Reading mutations at a nanobody interface with HicA

The target is the bacterial protein HicA: MNSKHRRTLEAIFAKLTSGSLQWSRIEALLIAAGCRVVEGEGSSVTFENGGKRAYFHRPHPGKEALRYRVIAVREFLEQIGVKP

The starting binder is a nanobody of 120 residues: EVQLVESGGRLVRTGGSLRLSCAASGLTGDNLVTSWFRQAPGKEREVVADIADLDGETQHADFVKGRFTISRDNAKNTVYLQMNSLKPEDTAVYYCARGHPNNFPEERHWGQGTQVTVSS

This is the structural model for those sequences.
């Protein structure tokens, strides 16, 4: 993981959940943390790591992730043992 | 047992308005999302809007932005979809679904659907 990935991870775990975090940065972090990406139909994507899976609808390219998605990503990172 | 019951679907003219309701029963949990989906004949089911239990944050698909608004009445455990400026392209069965934000679609709870038909 590089410094950009580390900053993204810190933002995901911030006490005040960001509504301005770009989805592409979240996805890059998940990949850097060792998740496998499985493309679904339309905007759907699945991340897998260590037998754990999480399903998401990607926002359109260049869009920010809403807070409920950031919270869901945080929960998944905790499940796979990834913390700042 | 979780039950979701959609209602309010009917025939309306182009340019008309309609409000759909999704009444929830037997639901528990604080970290859930409720969504409206639609499926037109011969097409895949597509997300229309989401509302999060945690903070009421909403998201709308680009194709309905500015015309449809998702909302919730916590006292009634009911989620609404206000549909304005309806077009024939909005003709579909509308479903509500509820579950964790990262659940696969088949892991969510689904209502039976309510038909919306928009005539010219």
């Amino acid at each position: 993981m590089n410094s950009k990935h580390r900053r993204t991870l810190e933002a995901i775990f911030a006490k005040l959940t960001s509504g301005s975090l770009q989805w592409s940065r979240i996805e890059a972090l998940l990949i850097a943390a060792g998740c496998r990406v499985v493309e679904g139909e339309g905007s759907s994507v699945t991340f897998e790591n260590g037998g754990k899976r999480a399903y998401f609808h990607r926002p359109h390219p260049g869009k920010e992730a809403l807070r409920y998605r950031v919270i869901a990503v945080r929960e998944f990172l905790e499940q796979i043992g990834v913390k700042p | 047992e979780v039950q979701l019951v959609e209602s309010g679907g009917r025939l309306v003219r182009t340019g008309g308005s309609l409000r759909l309701s999704c009444a929830a029963s037997g639901l528990t949990g604080d970290n859930l999302v409720t969504s409206w989906f639609r499926q037109a004949p011969g097409k895949e089911r597509e997300v229309v809007a989401d509302i999060a239990d945690l903070d009421g944050e909403t998201q709308h698909a680009d194709f309905v932005k500015g015309r449809f608004t998702i909302s919730r009445d916590n006292a009634k455990n009911t989620v609404y979809l206000q549909m304005n400026s309806l077009k024939p392209e909005d003709t579909a069965v509308y479903y509500c679904a509820r579950g964790h934000p990262n659940n696969f679609p088949e892991e969510r709870h689904w209502g039976q659907g309510t038909q919306v038909t928009v005539s010219s």

The site on HicA spans a helix carrying Arg67, Tyr68, Arg69, Ala72 and Glu75, strands carrying Thr46 and Arg53 through His57, and nearby loop residues such as Leu66. The nanobody's CDR2 loop meets the start of the helix, while its CDR3 loop reaches across both helix and strands. Residues are numbered sequentially along each chain, without an antibody numbering scheme.

All structures and binding effects here are model predictions, and experiments might show otherwise. Each trial mutates the template, meaning the best design so far, and only an improvement replaces it.

1. What does E57F do in CDR2, where the binder's Glu57 rests against target Leu66 and Arg67 and hydrogen-bonds to the backbone of Arg67 and Tyr68? It is predicted to diminish binding. The model cannot place this variant reliably, so its contacts are unknown, though a phenylalanine side chain has no way to form those hydrogen bonds.

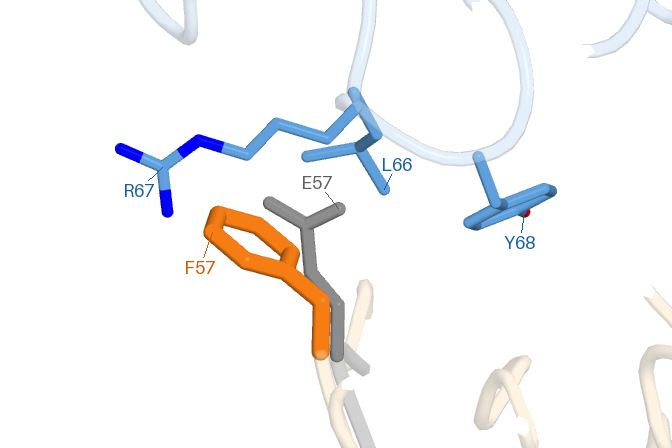
E57F beside target Leu66, Arg67 and Tyr68, with the old side chain in gray, the new one in orange and target residues in blue. These views use one predicted model apiece and draw its polar contacts as dashes; the text follows the consensus of the predictions, so the two can differ.

2. How does P101L fare in CDR3, where the proline lies against target Tyr68 and Ala72? The mutation is computed to be unfavorable. No trustworthy structure emerges, so it is only a guess that leucine takes up too much room beside the helix.

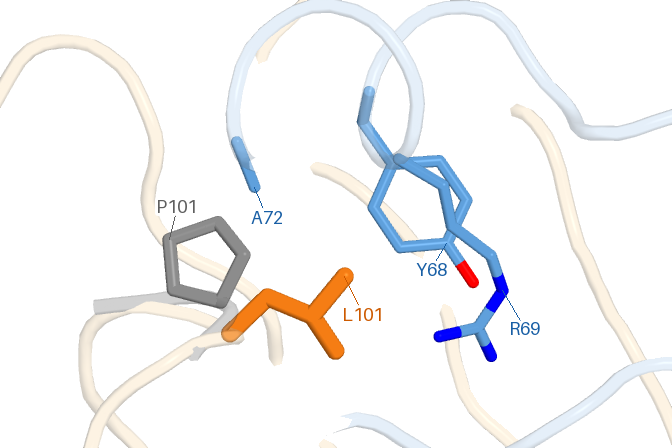
P101L with target Tyr68, Arg69 and Ala72.

3. Does T58S matter, removing a methyl group from a CDR2 threonine that grazes target Leu66? Predicted binding is about the same. Serine keeps the faint contact, and although the binder's Glu57 loses its hydrogen bond to the backbone of target Tyr68, the methyl group seems to contribute little.

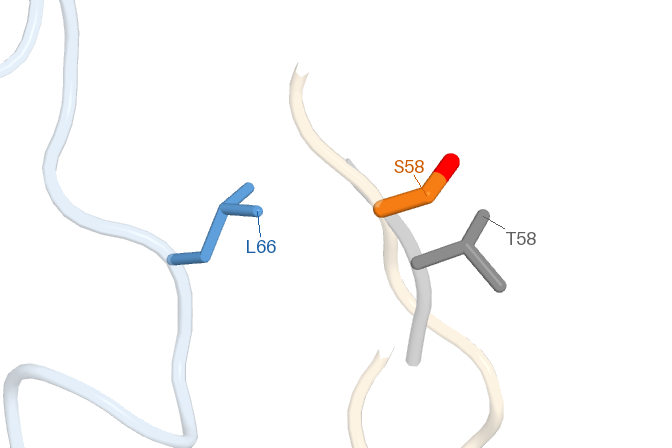
T58S near target Leu66.

4. What follows from L54T, at a CDR2 leucine that just reaches target Ile71? The mutation is computed to be roughly neutral. Threonine brushes target Tyr68 instead, and trading one marginal contact for another probably changes little.

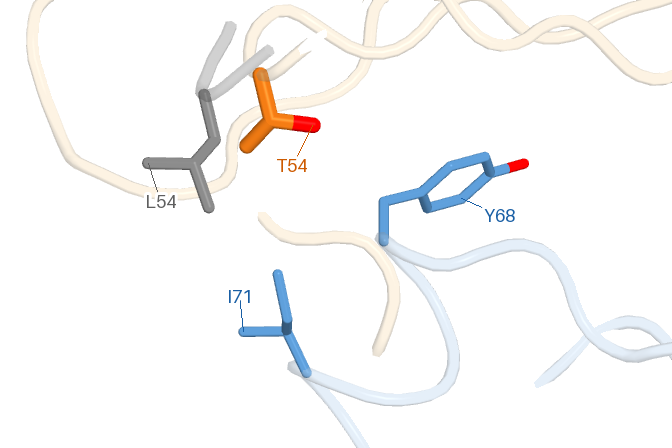
L54T with target Tyr68 and Ile71.

5. What happens when Q59V replaces a CDR2 glutamine that hydrogen-bonds to target Arg69? Predicted binding hardly moves. Valine leans against Arg69, while the binder's Leu54 takes over from Glu57 in packing against target Arg67. The new packing may offset the missing hydrogen bond.

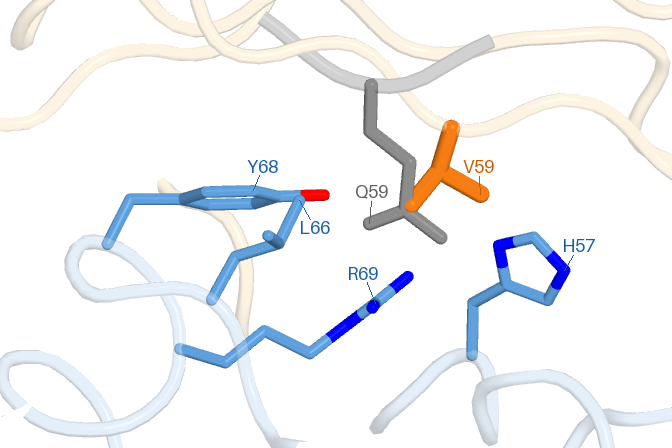
Q59V among target His57, Leu66, Tyr68 and Arg69.

6. Does N103M make a difference in CDR3, where the asparagine only skims target Tyr55? The computed effect is negligible. Methionine makes the same glancing contact, which suggests that this side chain lies mostly outside the interface.

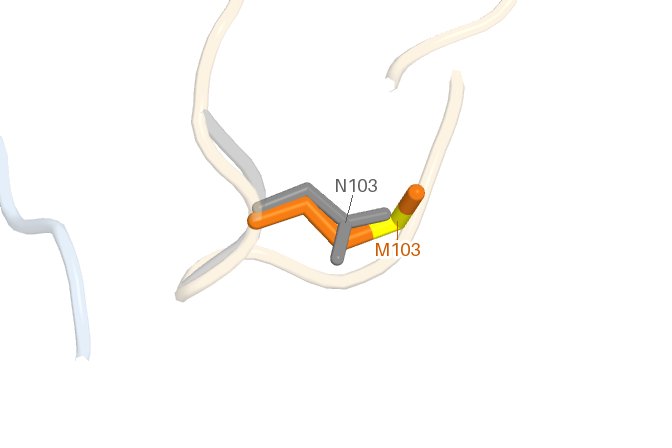
N103M, with no target residue near enough to draw.

7. How does F104M fare, given that this CDR3 phenylalanine lies across target Thr46, Arg53 and Tyr55? It is predicted to boost binding and enters the template. Methionine covers the same residues, and its flexible chain may fit the strand surface better than a rigid ring. Elsewhere, the binder's Leu54 gains packing against target Arg67 and Tyr68, and its Gln59 gains a hydrogen bond to the backbone of target His57.

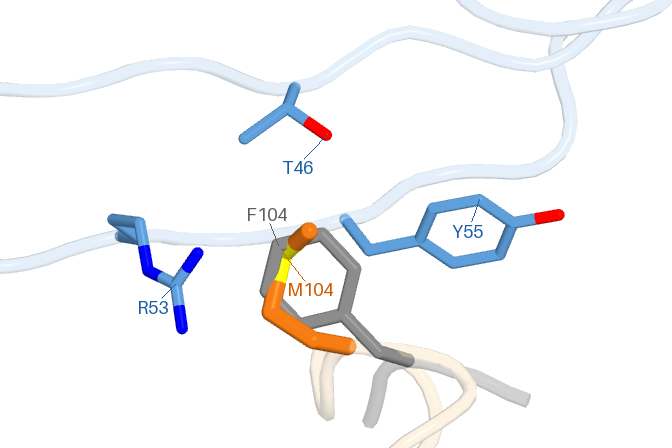
F104M with target Thr46, Arg53 and Tyr55.

8. What does P101A do at the CDR3 proline that meets target Tyr68 and Ala72? It is computed to be strongly favorable and is carried forward. Alanine keeps the packing against Tyr68 alone, and the neighboring binder residue His100 now settles against target Glu75. Removing the proline ring may relieve crowding or free the loop to lie more comfortably along the helix.

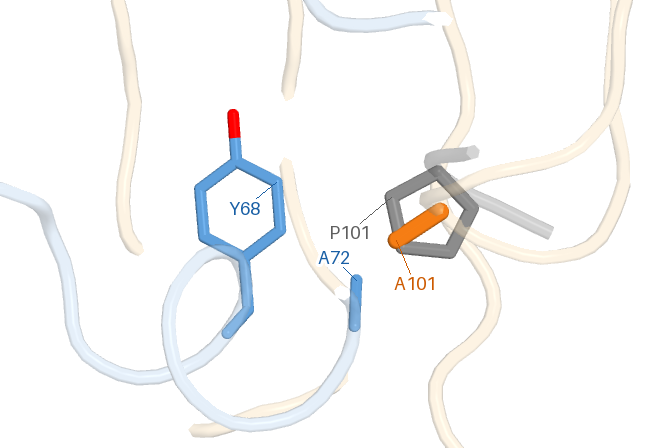
P101A beside target Tyr68 and Ala72.

9. What comes of V33I, which enlarges a CDR1 valine that touches target Tyr68 in the current template? Predicted binding stays about level. Isoleucine holds that contact, while the binder's Glu57 stops packing against target Arg67. The extra carbon appears to be tolerated without adding anything.

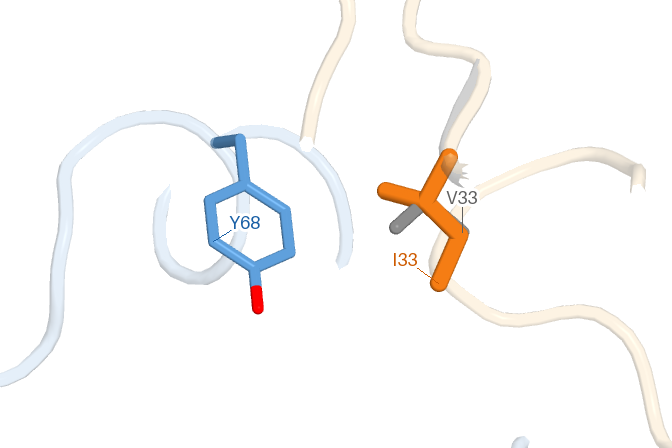
V33I next to target Tyr68.

10. And what of V33A, which shrinks the same valine beside target Tyr68? This too is computed to be about neutral. Alanine scarcely reaches the ring, and the binder's Leu54 loses its packing against target Arg67. New polar contacts may compensate: binder Asn31 hydrogen-bonds to target Glu75, and binder Asp50 forms a salt bridge with target Arg69.

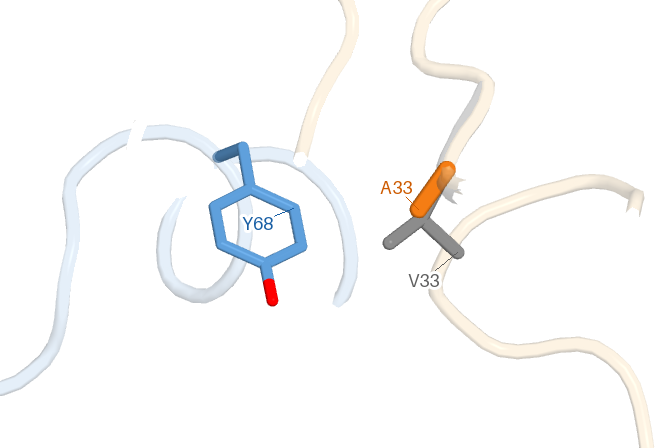
V33A next to target Tyr68.

11. How does N102T affect CDR3, whose asparagine nestles against target Ala54, Phe56 and Ala72, pairs backbone to backbone with Tyr55, and hydrogen-bonds to the backbone of Ala72? It is predicted to diminish binding. Threonine keeps the packing and the pairing but loses the bond to Ala72, and the binder's His100 no longer rests against target Ala72 and Glu75. The asparagine amide probably has a reach toward the helix that the shorter, branched threonine lacks.

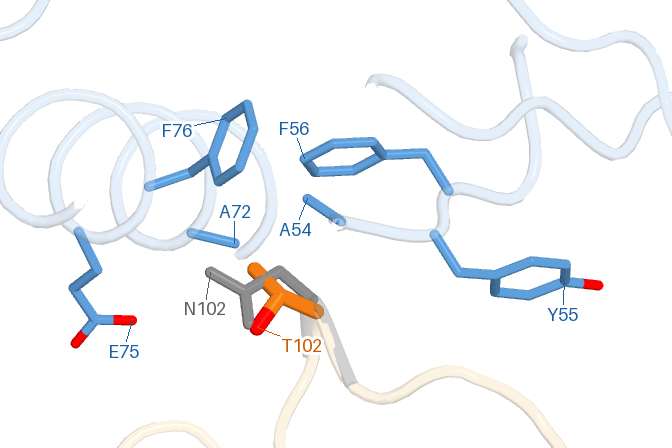
N102T among target Ala54, Tyr55, Phe56, Ala72, Glu75 and Phe76.

12. What is the effect of P105F, at a CDR3 proline seated against target Tyr55? It is computed to be strongly unfavorable. Phenylalanine still contacts Tyr55, and binder Asp50 gains a salt bridge with target Arg69, but binder His100 loses its packing against target Ala72 and Glu75. These shifts hardly account for so large an effect; proline may be holding the loop in shape.

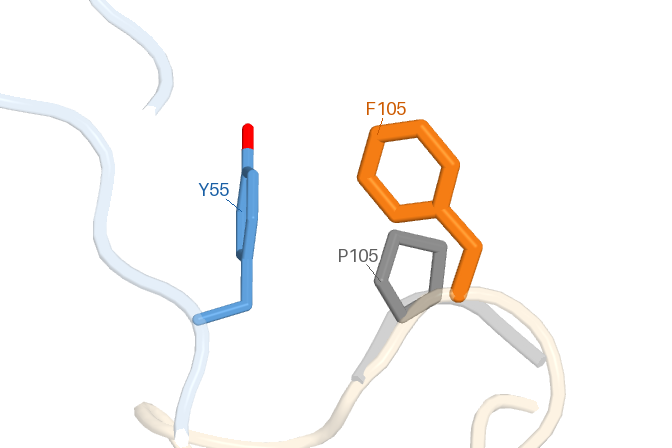
P105F beside target Tyr55.

13. What does E57K do by reversing the charge of the CDR2 glutamate that lies along target Leu66, Arg67 and Tyr68 and hydrogen-bonds to the backbone of the latter two? Predicted binding is essentially unchanged. Lysine keeps only the Leu66 contact, and binder Val33 and Leu54 lose packing against target Tyr68 and Arg67, respectively. The glutamate's hydrogen bonds thus seem dispensable, so the earlier phenylalanine may have suffered from its rigid, nonpolar bulk.

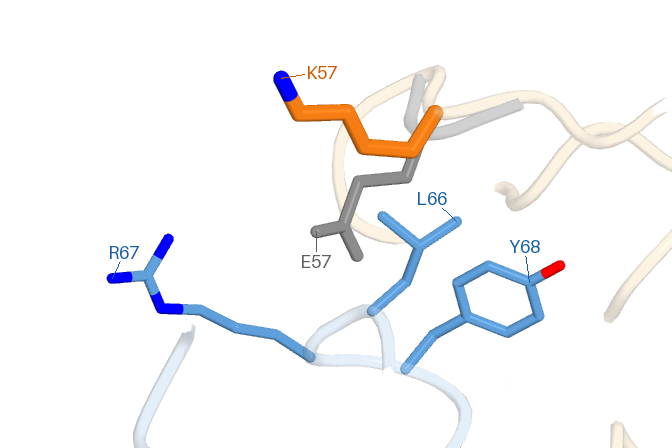
E57K with target Leu66, Arg67 and Tyr68.

14. How does T58Y fare, putting an aromatic ring where the CDR2 threonine lightly brushes target Leu66? It is predicted to boost binding and joins the template. Tyrosine itself still makes only a faint contact with Leu66. Elsewhere, binder Asp50 gains a salt bridge with target Arg69 and framework Glu46 meets target Glu41, while binder Val33 loses its packing against target Tyr68. The benefit may be indirect, since the tyrosine's own contacts do not explain it.

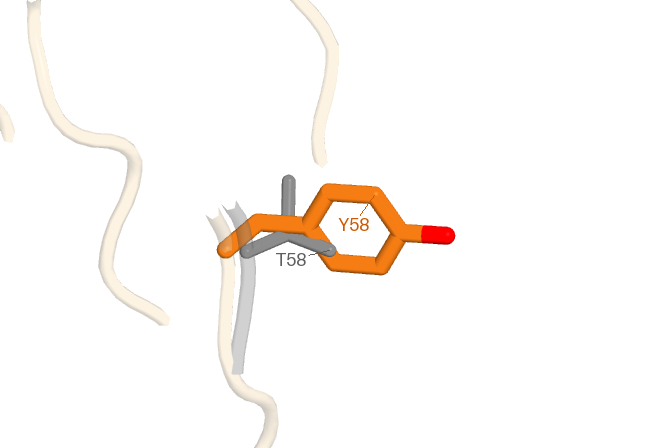
T58Y, with no target residue close enough to appear.

15. What happens when M104A shortens the CDR3 methionine that spans target Thr46, Arg53 and Tyr55? The mutation is predicted to diminish binding sharply. Alanine reaches only Tyr55, and among other shifts, binder Gln59 loses its contacts with target His57 while binder Asp55 gains a salt bridge with target Arg67. Taken with the phenylalanine comparison, this suggests that the strand surface calls for a side chain long enough to cover it and preferably flexible.

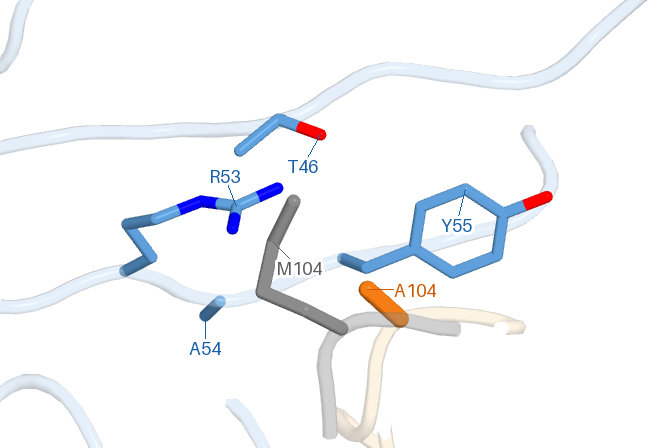
M104A with target Thr46, Arg53, Ala54 and Tyr55.

16. What does A101Y bring to CDR3, where the alanine rests against target Tyr68? It is computed to be highly unfavorable. Tyrosine contacts target Phe56, Tyr68, Arg69 and Ala72 and hydrogen-bonds to the backbone of His57, yet binder Asn31 and Leu54 lose their hold on target Tyr68. The ring probably wedges into a space too tight for it, as leucine may have done. A residue can gain contacts while the interface as a whole suffers.

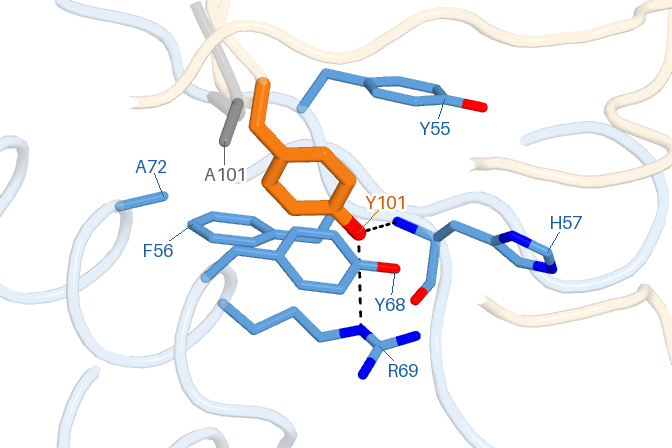
A101Y among target Tyr55, Phe56, His57, Tyr68, Arg69 and Ala72.

17. How does Q59W turn out, now that this CDR2 glutamine touches target His57 and Pro59 and hydrogen-bonds to Arg69 and to the backbone of His57 and Arg58? It is predicted to diminish binding. Tryptophan lies against His57 and Arg69 but makes none of those hydrogen bonds. Since valine is tolerated in an earlier template, the cost may come from bulk, or from losing a polar network that has since grown.

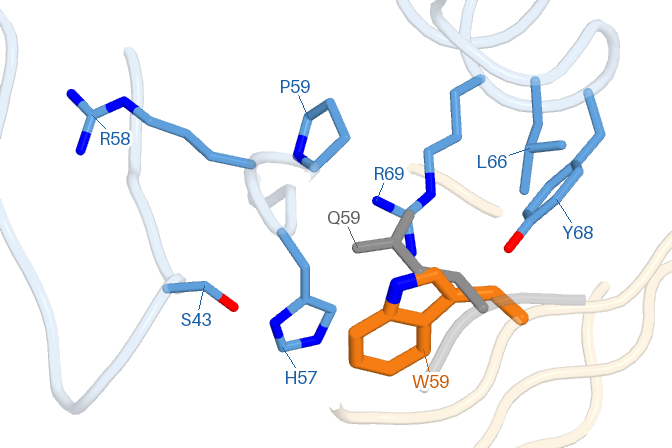
Q59W with target Ser43, His57, Arg58, Pro59, Leu66, Tyr68 and Arg69.

18. What results from N102R, at the CDR3 asparagine that sits against target Ala54 and Phe56 and bonds to the backbone of Tyr55 and Ala72? The mutation is computed to be unfavorable. Arginine keeps the backbone pairing with Tyr55 and stretches along target Ala72, Glu75 and Phe76, forming a salt bridge with Glu75. It gives up the packing against Ala54 and Phe56 and, like threonine, the hydrogen bond to Ala72, a shared loss that may explain both results.

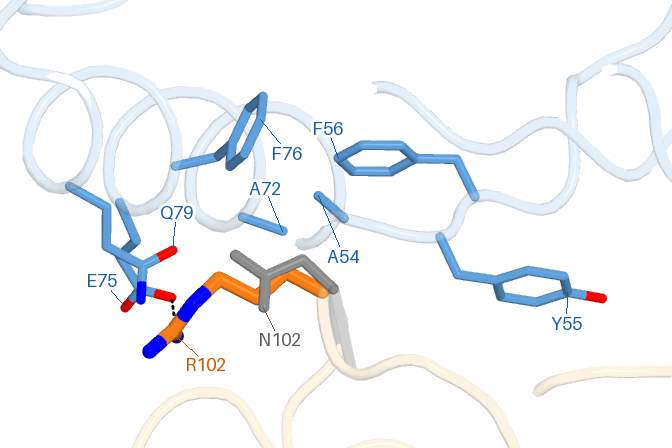
N102R among target Ala54, Tyr55, Phe56, Ala72, Glu75, Phe76 and Gln79.

19. Does R108I matter, at a CDR3 arginine that only grazes target Tyr55? It is predicted to diminish binding greatly. Isoleucine makes no lasting contact with the target. Binder Glu46 loses its contact with target Glu41 and binder Gln59 its hydrogen bond to target His57, while binder Val33 and Asp50 gain contacts with target Tyr68. The contacts leave the size of the effect unexplained, though arginine may support the conformation of CDR3.

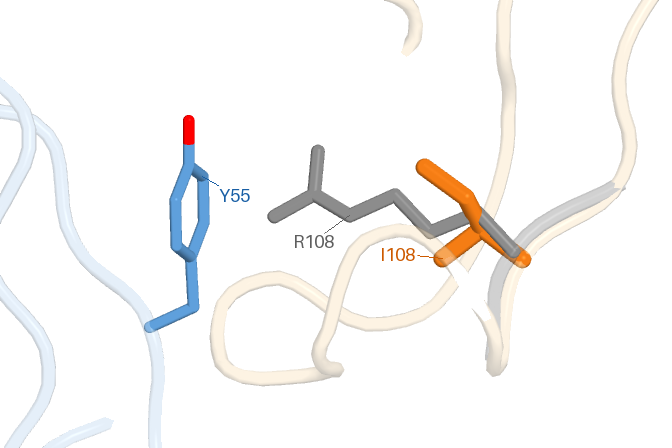
R108I near target Tyr55.

The best design overall carries F104M, P101A and T58Y, which together are predicted to boost binding greatly over the start. Its sequence is: EVQLVESGGRLVRTGGSLRLSCAASGLTGDNLVTSWFRQAPGKEREVVADIADLDGEYQHADFVKGRFTISRDNAKNTVYLQMNSLKPEDTAVYYCARGHANNMPEERHWGQGTQVTVSS

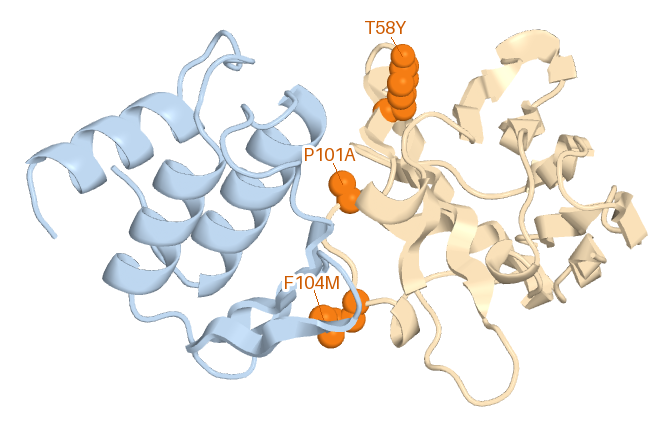
The whole final complex, with HicA in pale blue, the nanobody in pale orange and the side chains that differ from the start as orange spheres.

The final interface is modelled with confidence, and the predictions favor a CDR3 that fits closely across HicA's helix and strands. On the binder, this means a small alanine at 101 against target Tyr68, and an asparagine at 102 linking the backbones of target Tyr55 and Ala72. It also means a long, flexible methionine at 104 over target Thr46, Arg53 and Tyr55, followed by proline at 105. The binder's Arg108 is favored over isoleucine despite its slight contact.

In CDR2, the predictions favor tyrosine at 58, apparently for indirect reasons. Binder Gln59 and Asp50 supply polar contacts around target His57 and Arg69, and binder position 57 accepts a long, flexible side chain of either charge. Binder positions 33, 54 and 103 are indifferent to the mutations tried. The changes to avoid are bulky residues at 101, large aromatic rings at 57, 59 or 105, a very short side chain at 104, and replacements at 102 that give up the hydrogen bond to the helix.